The target is CheY, a chemotaxis protein or CheY-like receiver (REC) domain, from Atopomonas.

Target sequence: MSPTMRHFVLIEDNPLDIDLIQRAFARLGQAQALQVVASCSQARQLFAQWQNQEALPALILLDINLHGESGLDLLEELRAQPLTEHIPVVVLSSSQEHCDIKRAYRSGVNAYLQKPMEFAELRSLLAEIASFWGQHNITCH

Starting minibinder sequence: SALRNLRRSYRDFVRQLRYLIELVPDPDSGESEESLVELFRNIMDYDGRNFLEALRDYIEEVRNQ

The two are predicted to dock like this:
């Protein structure tokens, strides 16, 4: 039996990417480890719930483009609060625009990844993320 | 910008179609024929629509300059 990975939050509004990422985690035997948040509004609600002493995720996978809003606003909000400032955040986005990458690192992102054009590469990338951030990385919380 | 949004939506649309095509021969995907057809329809309804909207926005921006 594979060890249970620590809990991740996916902030992603594209329903097809949500579906495919959930399938990739299920293939890893880690379906229960992924909590999906589909909007900035839902993300802020979740952040507020953490202030009420709930378990923090081991990683937030963050898309920058959230239906007319910027996920980088959420990153800045996380970094501005002591409770959440150390939660690892990895951007997984279609964008490689230099301004987005620069803003992400200025705001304290832990890594910036582009969604691969091939699904096999996406699955491999997610397996690497799950292994390092879910099992090996030591969190501050 | 409208052009940046158009390029992003194009990339997402093409990427999702490539993912679908890759799932067709993958026996480990667990996808039935019915499921793959439904996935294609959803790609058209979401990513295809987003691309069309971004294209219309770009045309409007260019013609209003």
């Amino acid at each position: 039996m594979s060890p249970t990975m620590r809990h991740f939050v996916l902030i992603e509004d594209n329903p097809l990417d949500i579906d495919l990422i959930q399938r990739a985690f299920a293939r890893l035997g880690q379906a229960q480890a992924l909590q999906v948040v589909a909007s900035c509004s839902q993300a802020r609600q979740l952040f507020a719930q953490w202030q009420n002493q709930e378990a923090l995720p081991a990683l937030i996978l963050l898309d920058i483009n959230l239906h007319g809003e910027s996920g980088l606003d959420l990153l800045e909000e996380l970094r501005a609060q002591p409770l959440t400032e150390h939660i690892p955040v990895v951007v997984l986005s279609s964008s490689q625009e230099h301004c987005d990458i620069k803003r992400a690192y200025r705001s304290g992102v832990n890594a910036y990844l582009q969604k691969p054009m091939e699904f096999a590469e996406l699955r491999s990338l997610l397996a690497e993320i799950a292994s390092f951030w879910g099992q090996h990385n030591i969190t501050c919380h | 910008s409208a052009l940046r949004n158009l390029r992003r939506s194009y990339r997402d649309f093409v990427r999702q179609l490539r993912y679908l095509i890759e799932l067709v021969p993958d026996p480990d995907s667990g996808e039935s024929e019915e499921s793959l057809v439904e996935l294609f329809r959803n790609i058209m309804d979401y990513d295809g629509r987003n691309f069309l909207e971004a294209l219309r926005d770009y045309i409007e921006e260019v013609r209003n300059q």

All structures and binding effects described here are predicted by computation, and none has been measured.

## Trial 1: D12G

What does D12G, in the binder's first helix, do to binding?

Result: The replacement is predicted to be deleterious. D12 hydrogen-bonds to target S94, whereas glycine makes no lasting contact. Binder R15 picks up a bond to S94 and binder Q16 one to target N14, apparently without making up the loss. Glycine may also weaken the helix. The starting design remains the running best.

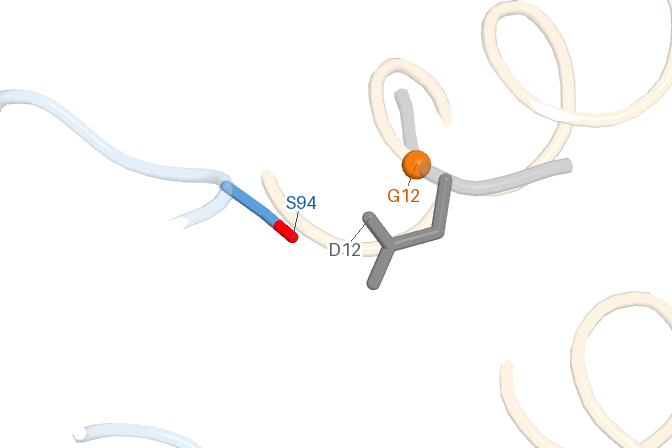
D12G beside target S94, with the old side chain in gray, the new one in orange and target residues in blue. The close-ups each come from a single predicted structure, whose polar contacts are dashed; the discussion ignores those that don't recur across predictions.

## Trial 2: D28E

How does the design fare with D28E, in the loop between its helices?

Result: The predicted effect is neutral, and the running best is unchanged. D28 lies against target R27 and forms a salt bridge with it, while the longer glutamate only grazes it. This suggests that the pairing contributes little.

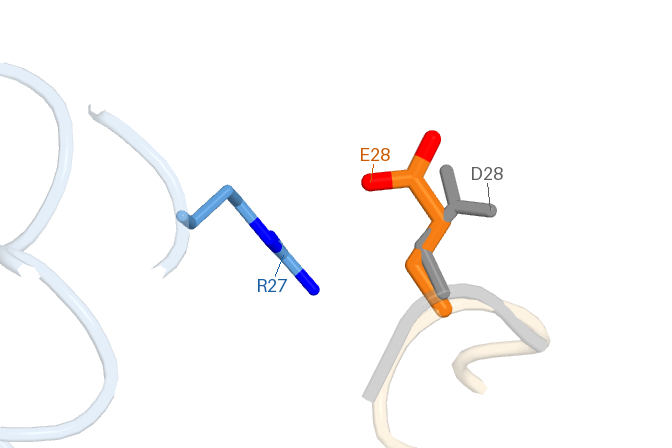
D28E with target R27.

## Trial 3: R15H

What follows from R15H in the first helix?

Result: It is predicted to be strongly deleterious and is dropped. Binder R15 forms a salt bridge with target D17 and rests against target K115 and M117, despite sharing the lysine's charge. The histidine variant cannot be placed reliably on the target. Being shorter and mostly uncharged, histidine probably cannot sustain the salt bridge.

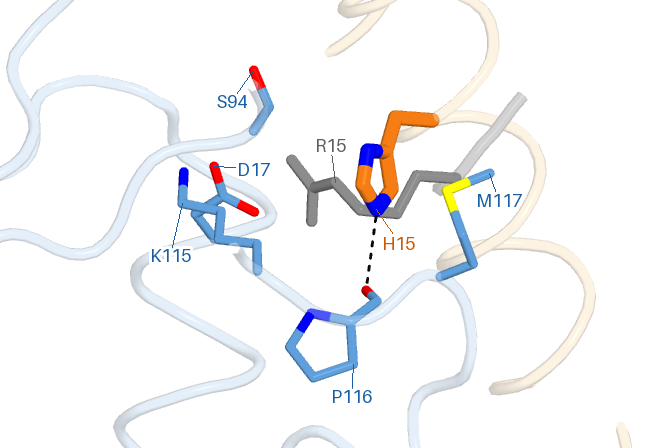
R15H with target D17, S94, K115, P116 and M117.

## Trial 4: D47S

What is the effect of D47S in the second helix?

Result: This replacement is predicted to be beneficial and enters the running best. D47 hydrogen-bonds to target N14, while serine only brushes target N14 and L16. Binder Q16 now bonds to N14 and meets target L20, although binder D28 loses its salt bridge and binder D12 sits near the like-charged target D17. Removing a charge near the acidic target D13 and D17 may help, as may the new contacts of Q16.

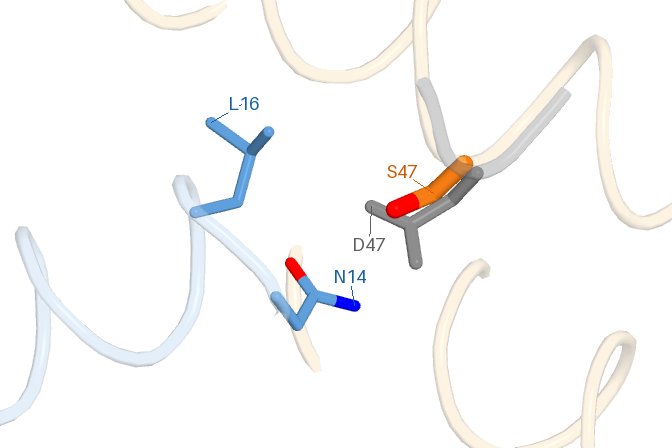
D47S with target N14 and L16.

## Trial 5: L23Y

How does L23Y, late in the first helix, affect the design?

Result: The prediction is deleterious, so leucine stays. Binder L23 sits against target F119. Tyrosine keeps that contact and adds packing and hydrogen bonds with target R23 and R27. Target R27 also gains bonds to binder E31 and the backbone of binder V24, but loses binder D26, and binder Q16 leaves target L20. The bulky ring may unsettle its neighbors more than its added contacts repay.

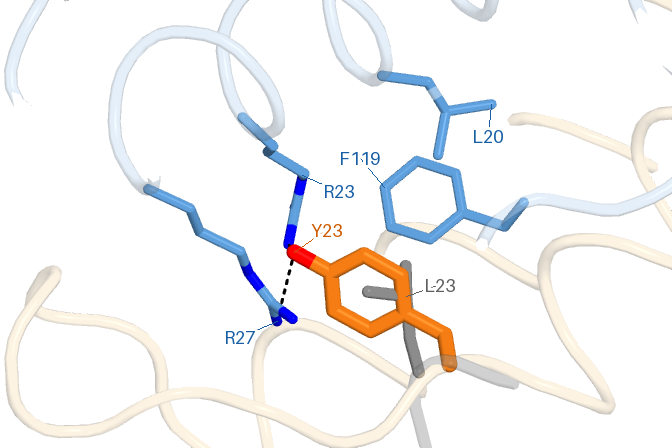
L23Y with target L20, R23, R27 and F119.

## Trial 6: R11L+R18G+Y19R

What happens when the first helix takes R11L+R18G+Y19R?

Result: Together they are predicted to be strongly deleterious, and none is kept. Binder R11 touches target Q114 and M117 and bonds to the target K115 backbone, but leucine retains only M117. Glycine gives up the bonds of binder R18 to target E118 and the M117 backbone.

Binder Y19 nestles among target L20, P116, M117, E118, F119 and L122, bonding to the P116 backbone. Arginine keeps only L20 and F119 of these. It gains bonds to target D19 and the target L16 backbone, but nears the positive target R23. Losing the ring from this largely hydrophobic patch is a plausible cost, though no replacement is isolated.

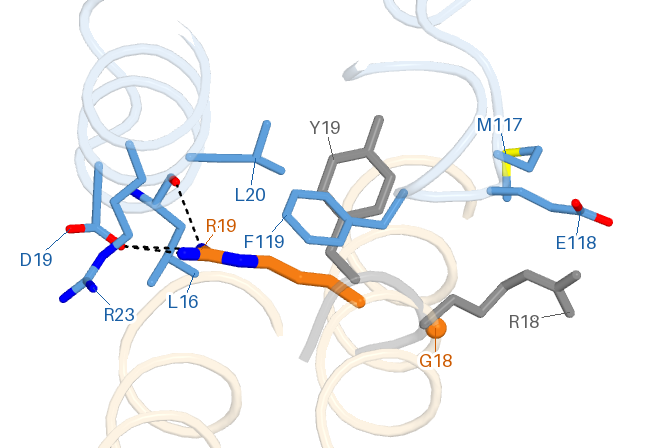
Y19R and R18G with target L16, D19, L20, R23, M117, E118 and F119.

## Trial 7: Y19R+L23M+I43M

What comes of Y19R+L23M+I43M, which spans both helices?

Result: A strongly deleterious effect is predicted, and the running best stands. Beforehand, binder Y19 fills its hydrophobic patch, binder L23 meets target F119 and binder I43 meets target L16. The variant has no dependable modelled position on the target. Y19R is shared with the previous trial, which casts suspicion on it without establishing it as the cause.

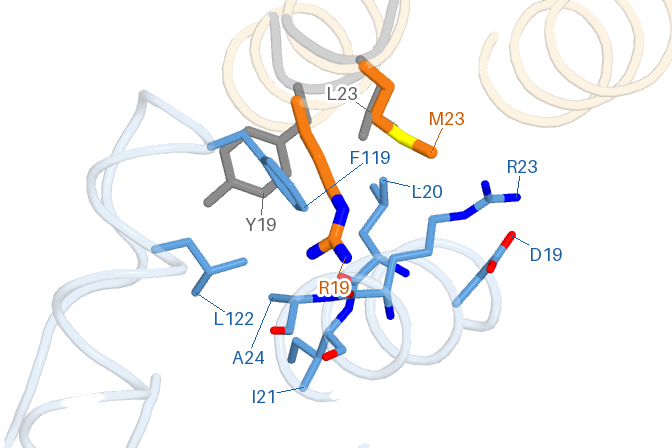
Y19R and L23M, laid onto the earlier design's pose, with target D19, L20, I21, R23, A24, F119 and L122.

## Trial 8: Q16H

What does Q16H, in the first helix, mean for binding?

Result: It is predicted to be neutral and is not adopted. Binder Q16 hydrogen-bonds to target N14 and D17 while lying against target L16 and L20. Histidine loses the N14 bond but keeps the rest, so a polar ring seems an adequate substitute.

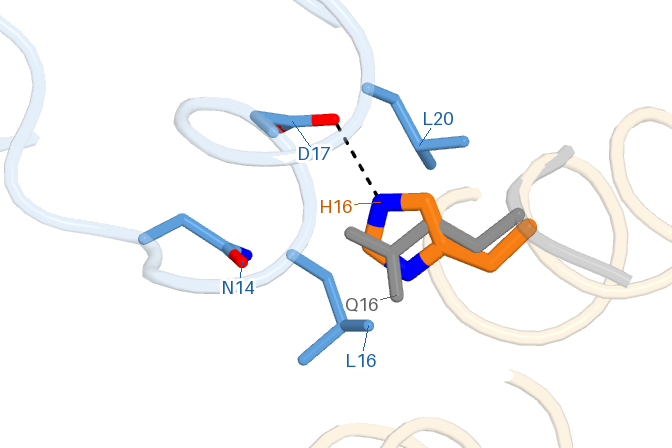
Q16H with target N14, L16, D17 and L20.

## Trial 9: R15Y

How does the first helix respond to R15Y?

Result: Tyrosine is predicted to be strongly deleterious, and arginine stays. The ring still touches target K115 and M117, and it hydrogen-bonds to target D17 and K115. However, the salt bridge to D17 and the contact with target P116 are gone. A neutral hydrogen bond appears to be a poor substitute for the charge pair.

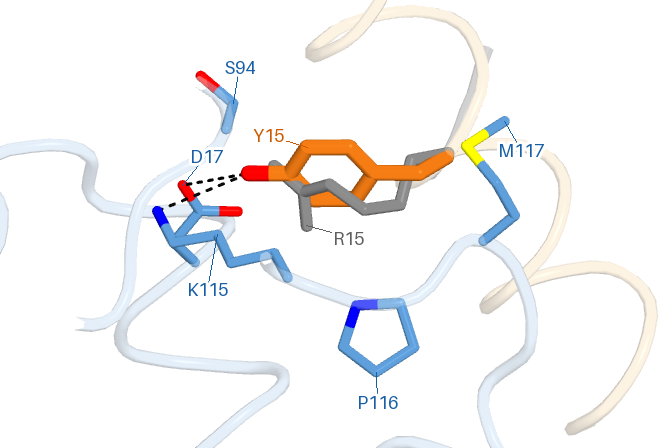
R15Y with target D17, S94, K115, P116 and M117.

## Trial 10: Y46E

What does Y46E do in the second helix?

Result: The predicted effect is deleterious, leaving the running best as it is. Binder Y46 covers target N14, P15 and L16, whereas glutamate reaches only L16. The loss of a broad ring, and perhaps the added charge near target acids, could explain the decline.

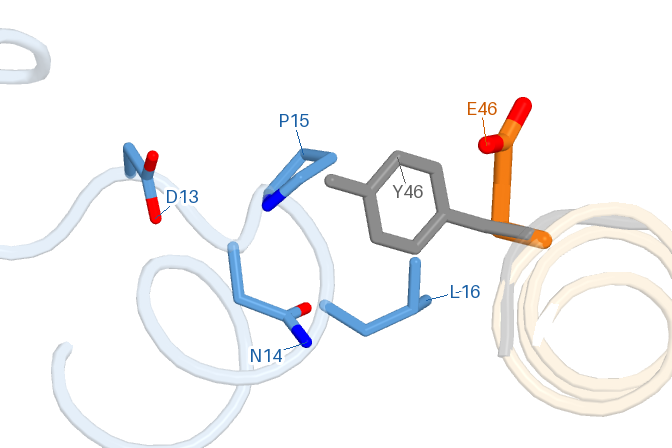
Y46E with target D13, N14, P15 and L16.

## Trial 11: S35D

What is the outcome of S35D, early in the second helix?

Result: S35D is predicted to be beneficial and is carried forward. Serine lightly touches target R23, and aspartate has no persistent contact, though binder E31 gains a salt bridge to target R27. Direct contacts at position 35 do not explain the gain. Extra negative charge near these arginines is one possible reason.

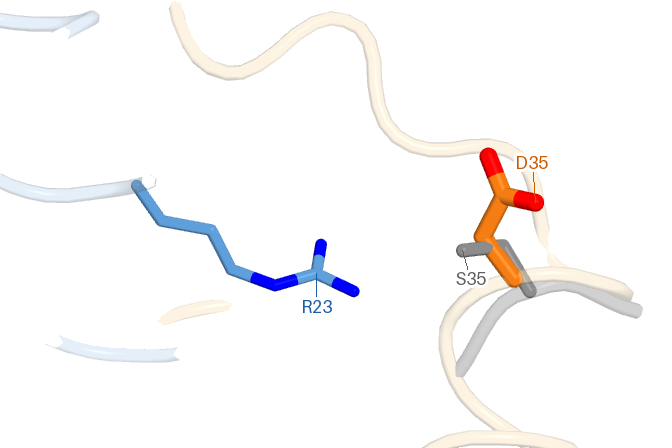
S35D with target R23.

## Trial 12: Q16M

How does Q16M, in the first helix, compare with the running best?

Result: It is predicted to be deleterious and is set aside. Methionine lies against target L16, D17 and L20 but loses glutamine's hydrogen bonds to target N14 and D17. The contacts of binder R18 and E22 also shift. Since histidine keeps the D17 bond and is tolerated, a donor for D17 seems to matter here.

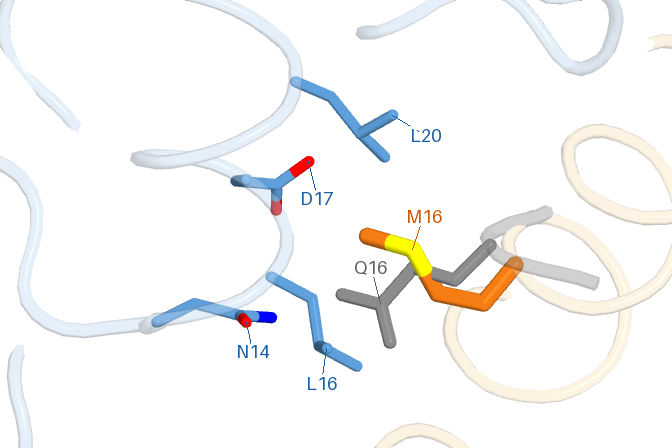
Q16M with target N14, L16, D17 and L20.

## Trial 13: R15Q

What does R15Q bring to the first helix?

Result: The prediction is strongly deleterious, so the running best keeps R15. Glutamine holds on to target M117 alone, losing the salt bridge to target D17 and the contact with target K115. Binder R18 also loses its bond to the M117 backbone. Polarity without arginine's reach and charge seems insufficient.

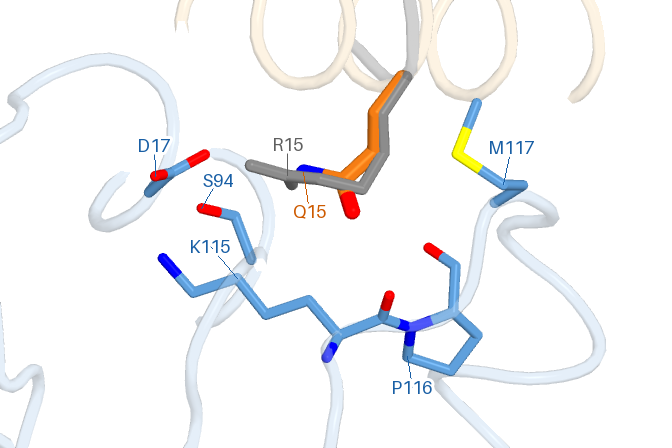
R15Q with target D17, S94, K115, P116 and M117.

## Trial 14: R15E

And what of R15E at the same position?

Result: Glutamate is predicted to be strongly deleterious and is discarded. No trustworthy arrangement of the complex emerges. An acid could in principle pair with target K115, but it would also face target D17. Every replacement tried here removes the positive charge, which points to the D17 salt bridge as an anchor.

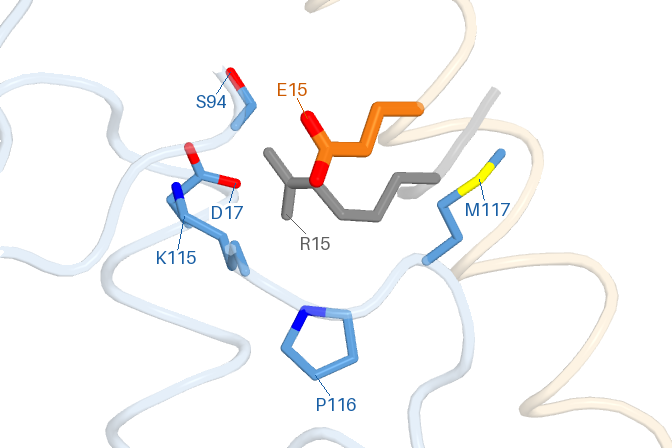
R15E with target D17, S94, K115, P116 and M117.

## Trial 15: L39P

What happens with L39P in the second helix?

Result: A deleterious effect is predicted, and leucine is retained. Binder L39 skims target L16, D19, L20 and R23, and proline skims only L16 and R23. The salt bridges from binder D26 to target R27 and from binder E31 to target R23 disappear. Proline lacks a backbone hydrogen-bond donor and may distort the helix.

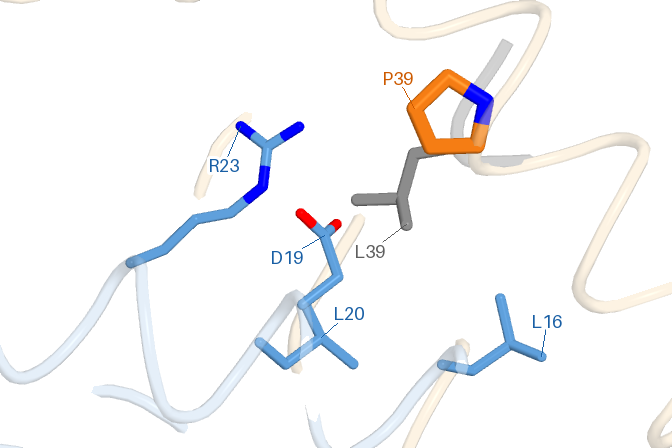
L39P with target L16, D19, L20 and R23.

## Trial 16: R7K+L23M+D26S

How does the design do with R7K+L23M+D26S, in the first helix and the loop?

Result: The combination is predicted to be beneficial and becomes the running best. Neither residue at binder position 7 has a lasting target contact. Methionine keeps leucine's contact with target F119 and adds target R23, perhaps because it is flexible enough to fit where tyrosine's ring is awkward.

Binder S26 gives up aspartate's salt bridges to target R27 and R123, bonding to R27 through its backbone instead. Binder D35 now pairs with target R23 and binder D28 rests on R27, while binder R18 loses its bond to the target M117 backbone. No single replacement can be credited.

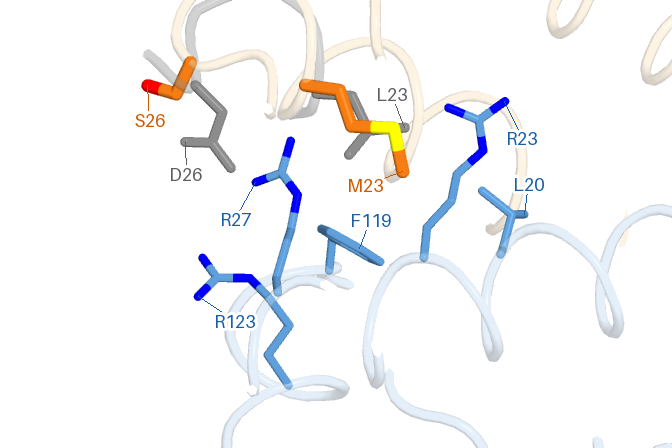
L23M and D26S with target L20, R23, R27, F119 and R123.

## Trial 17: L39F

What is the effect of L39F in the second helix?

Result: It is predicted to be strongly deleterious and is not kept. Phenylalanine presses on target L16 and L20, which leucine only skims. Binder R18 and D28 each regain a bond, but binder Q16 loses target L20, binder M23 loses target R23, and binder S26 loses target R27. The ring may crowd the interface. Taken with the proline result, this suggests a need for a helix-friendly residue of moderate size.

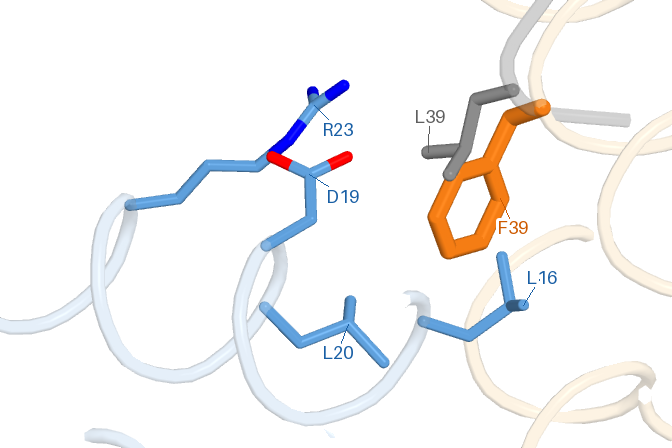
L39F with target L16, D19, L20 and R23.

## The resulting design

Which design is best overall?

It is the one from trial 16, carrying R7K+L23M+D26S+S35D+D47S. It is predicted to be a large improvement on the start, and its interface is modelled with confidence.

Final sequence: SALRNLKRSYRDFVRQLRYLIEMVPSPDSGESEEDLVELFRNIMDYSGRNFLEALRDYIEEVRNQ

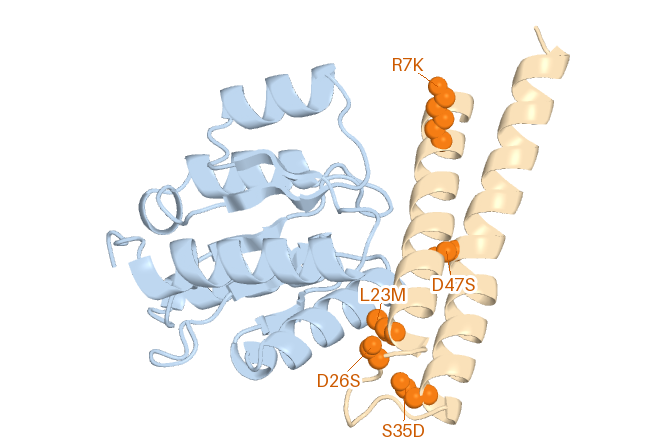
The whole final complex, with the target in pale blue, the binder in pale orange and the side chains that differ from the start as orange spheres.

What does this target want from a binder?

The predictions favor an interface built around the first helix. They most clearly favor arginine at binder position 15, paired with target D17. Beside it, they favor aspartate at 12 for target S94, and glutamine or histidine at 16 to bond to D17 while covering target L16 and L20. Tyrosine at 19 appears to suit the patch formed by target L20 and P116 to L122, although it is only replaced in combinations. Leucine or methionine at 23 suits target F119.

In the second helix, the predictions favor leucine at 39, tyrosine at 46 over target N14 to L16, and serine rather than aspartate at 47. Acids at binder 31 and 35 complement target R23 and R27.

The predictions argue against removing the positive charge at binder 15, and against glycine at 12, methionine at 16, tyrosine at 23, proline or phenylalanine at 39, and glutamate at 46. Added contacts are not favored when they seem to come at the expense of neighboring ones.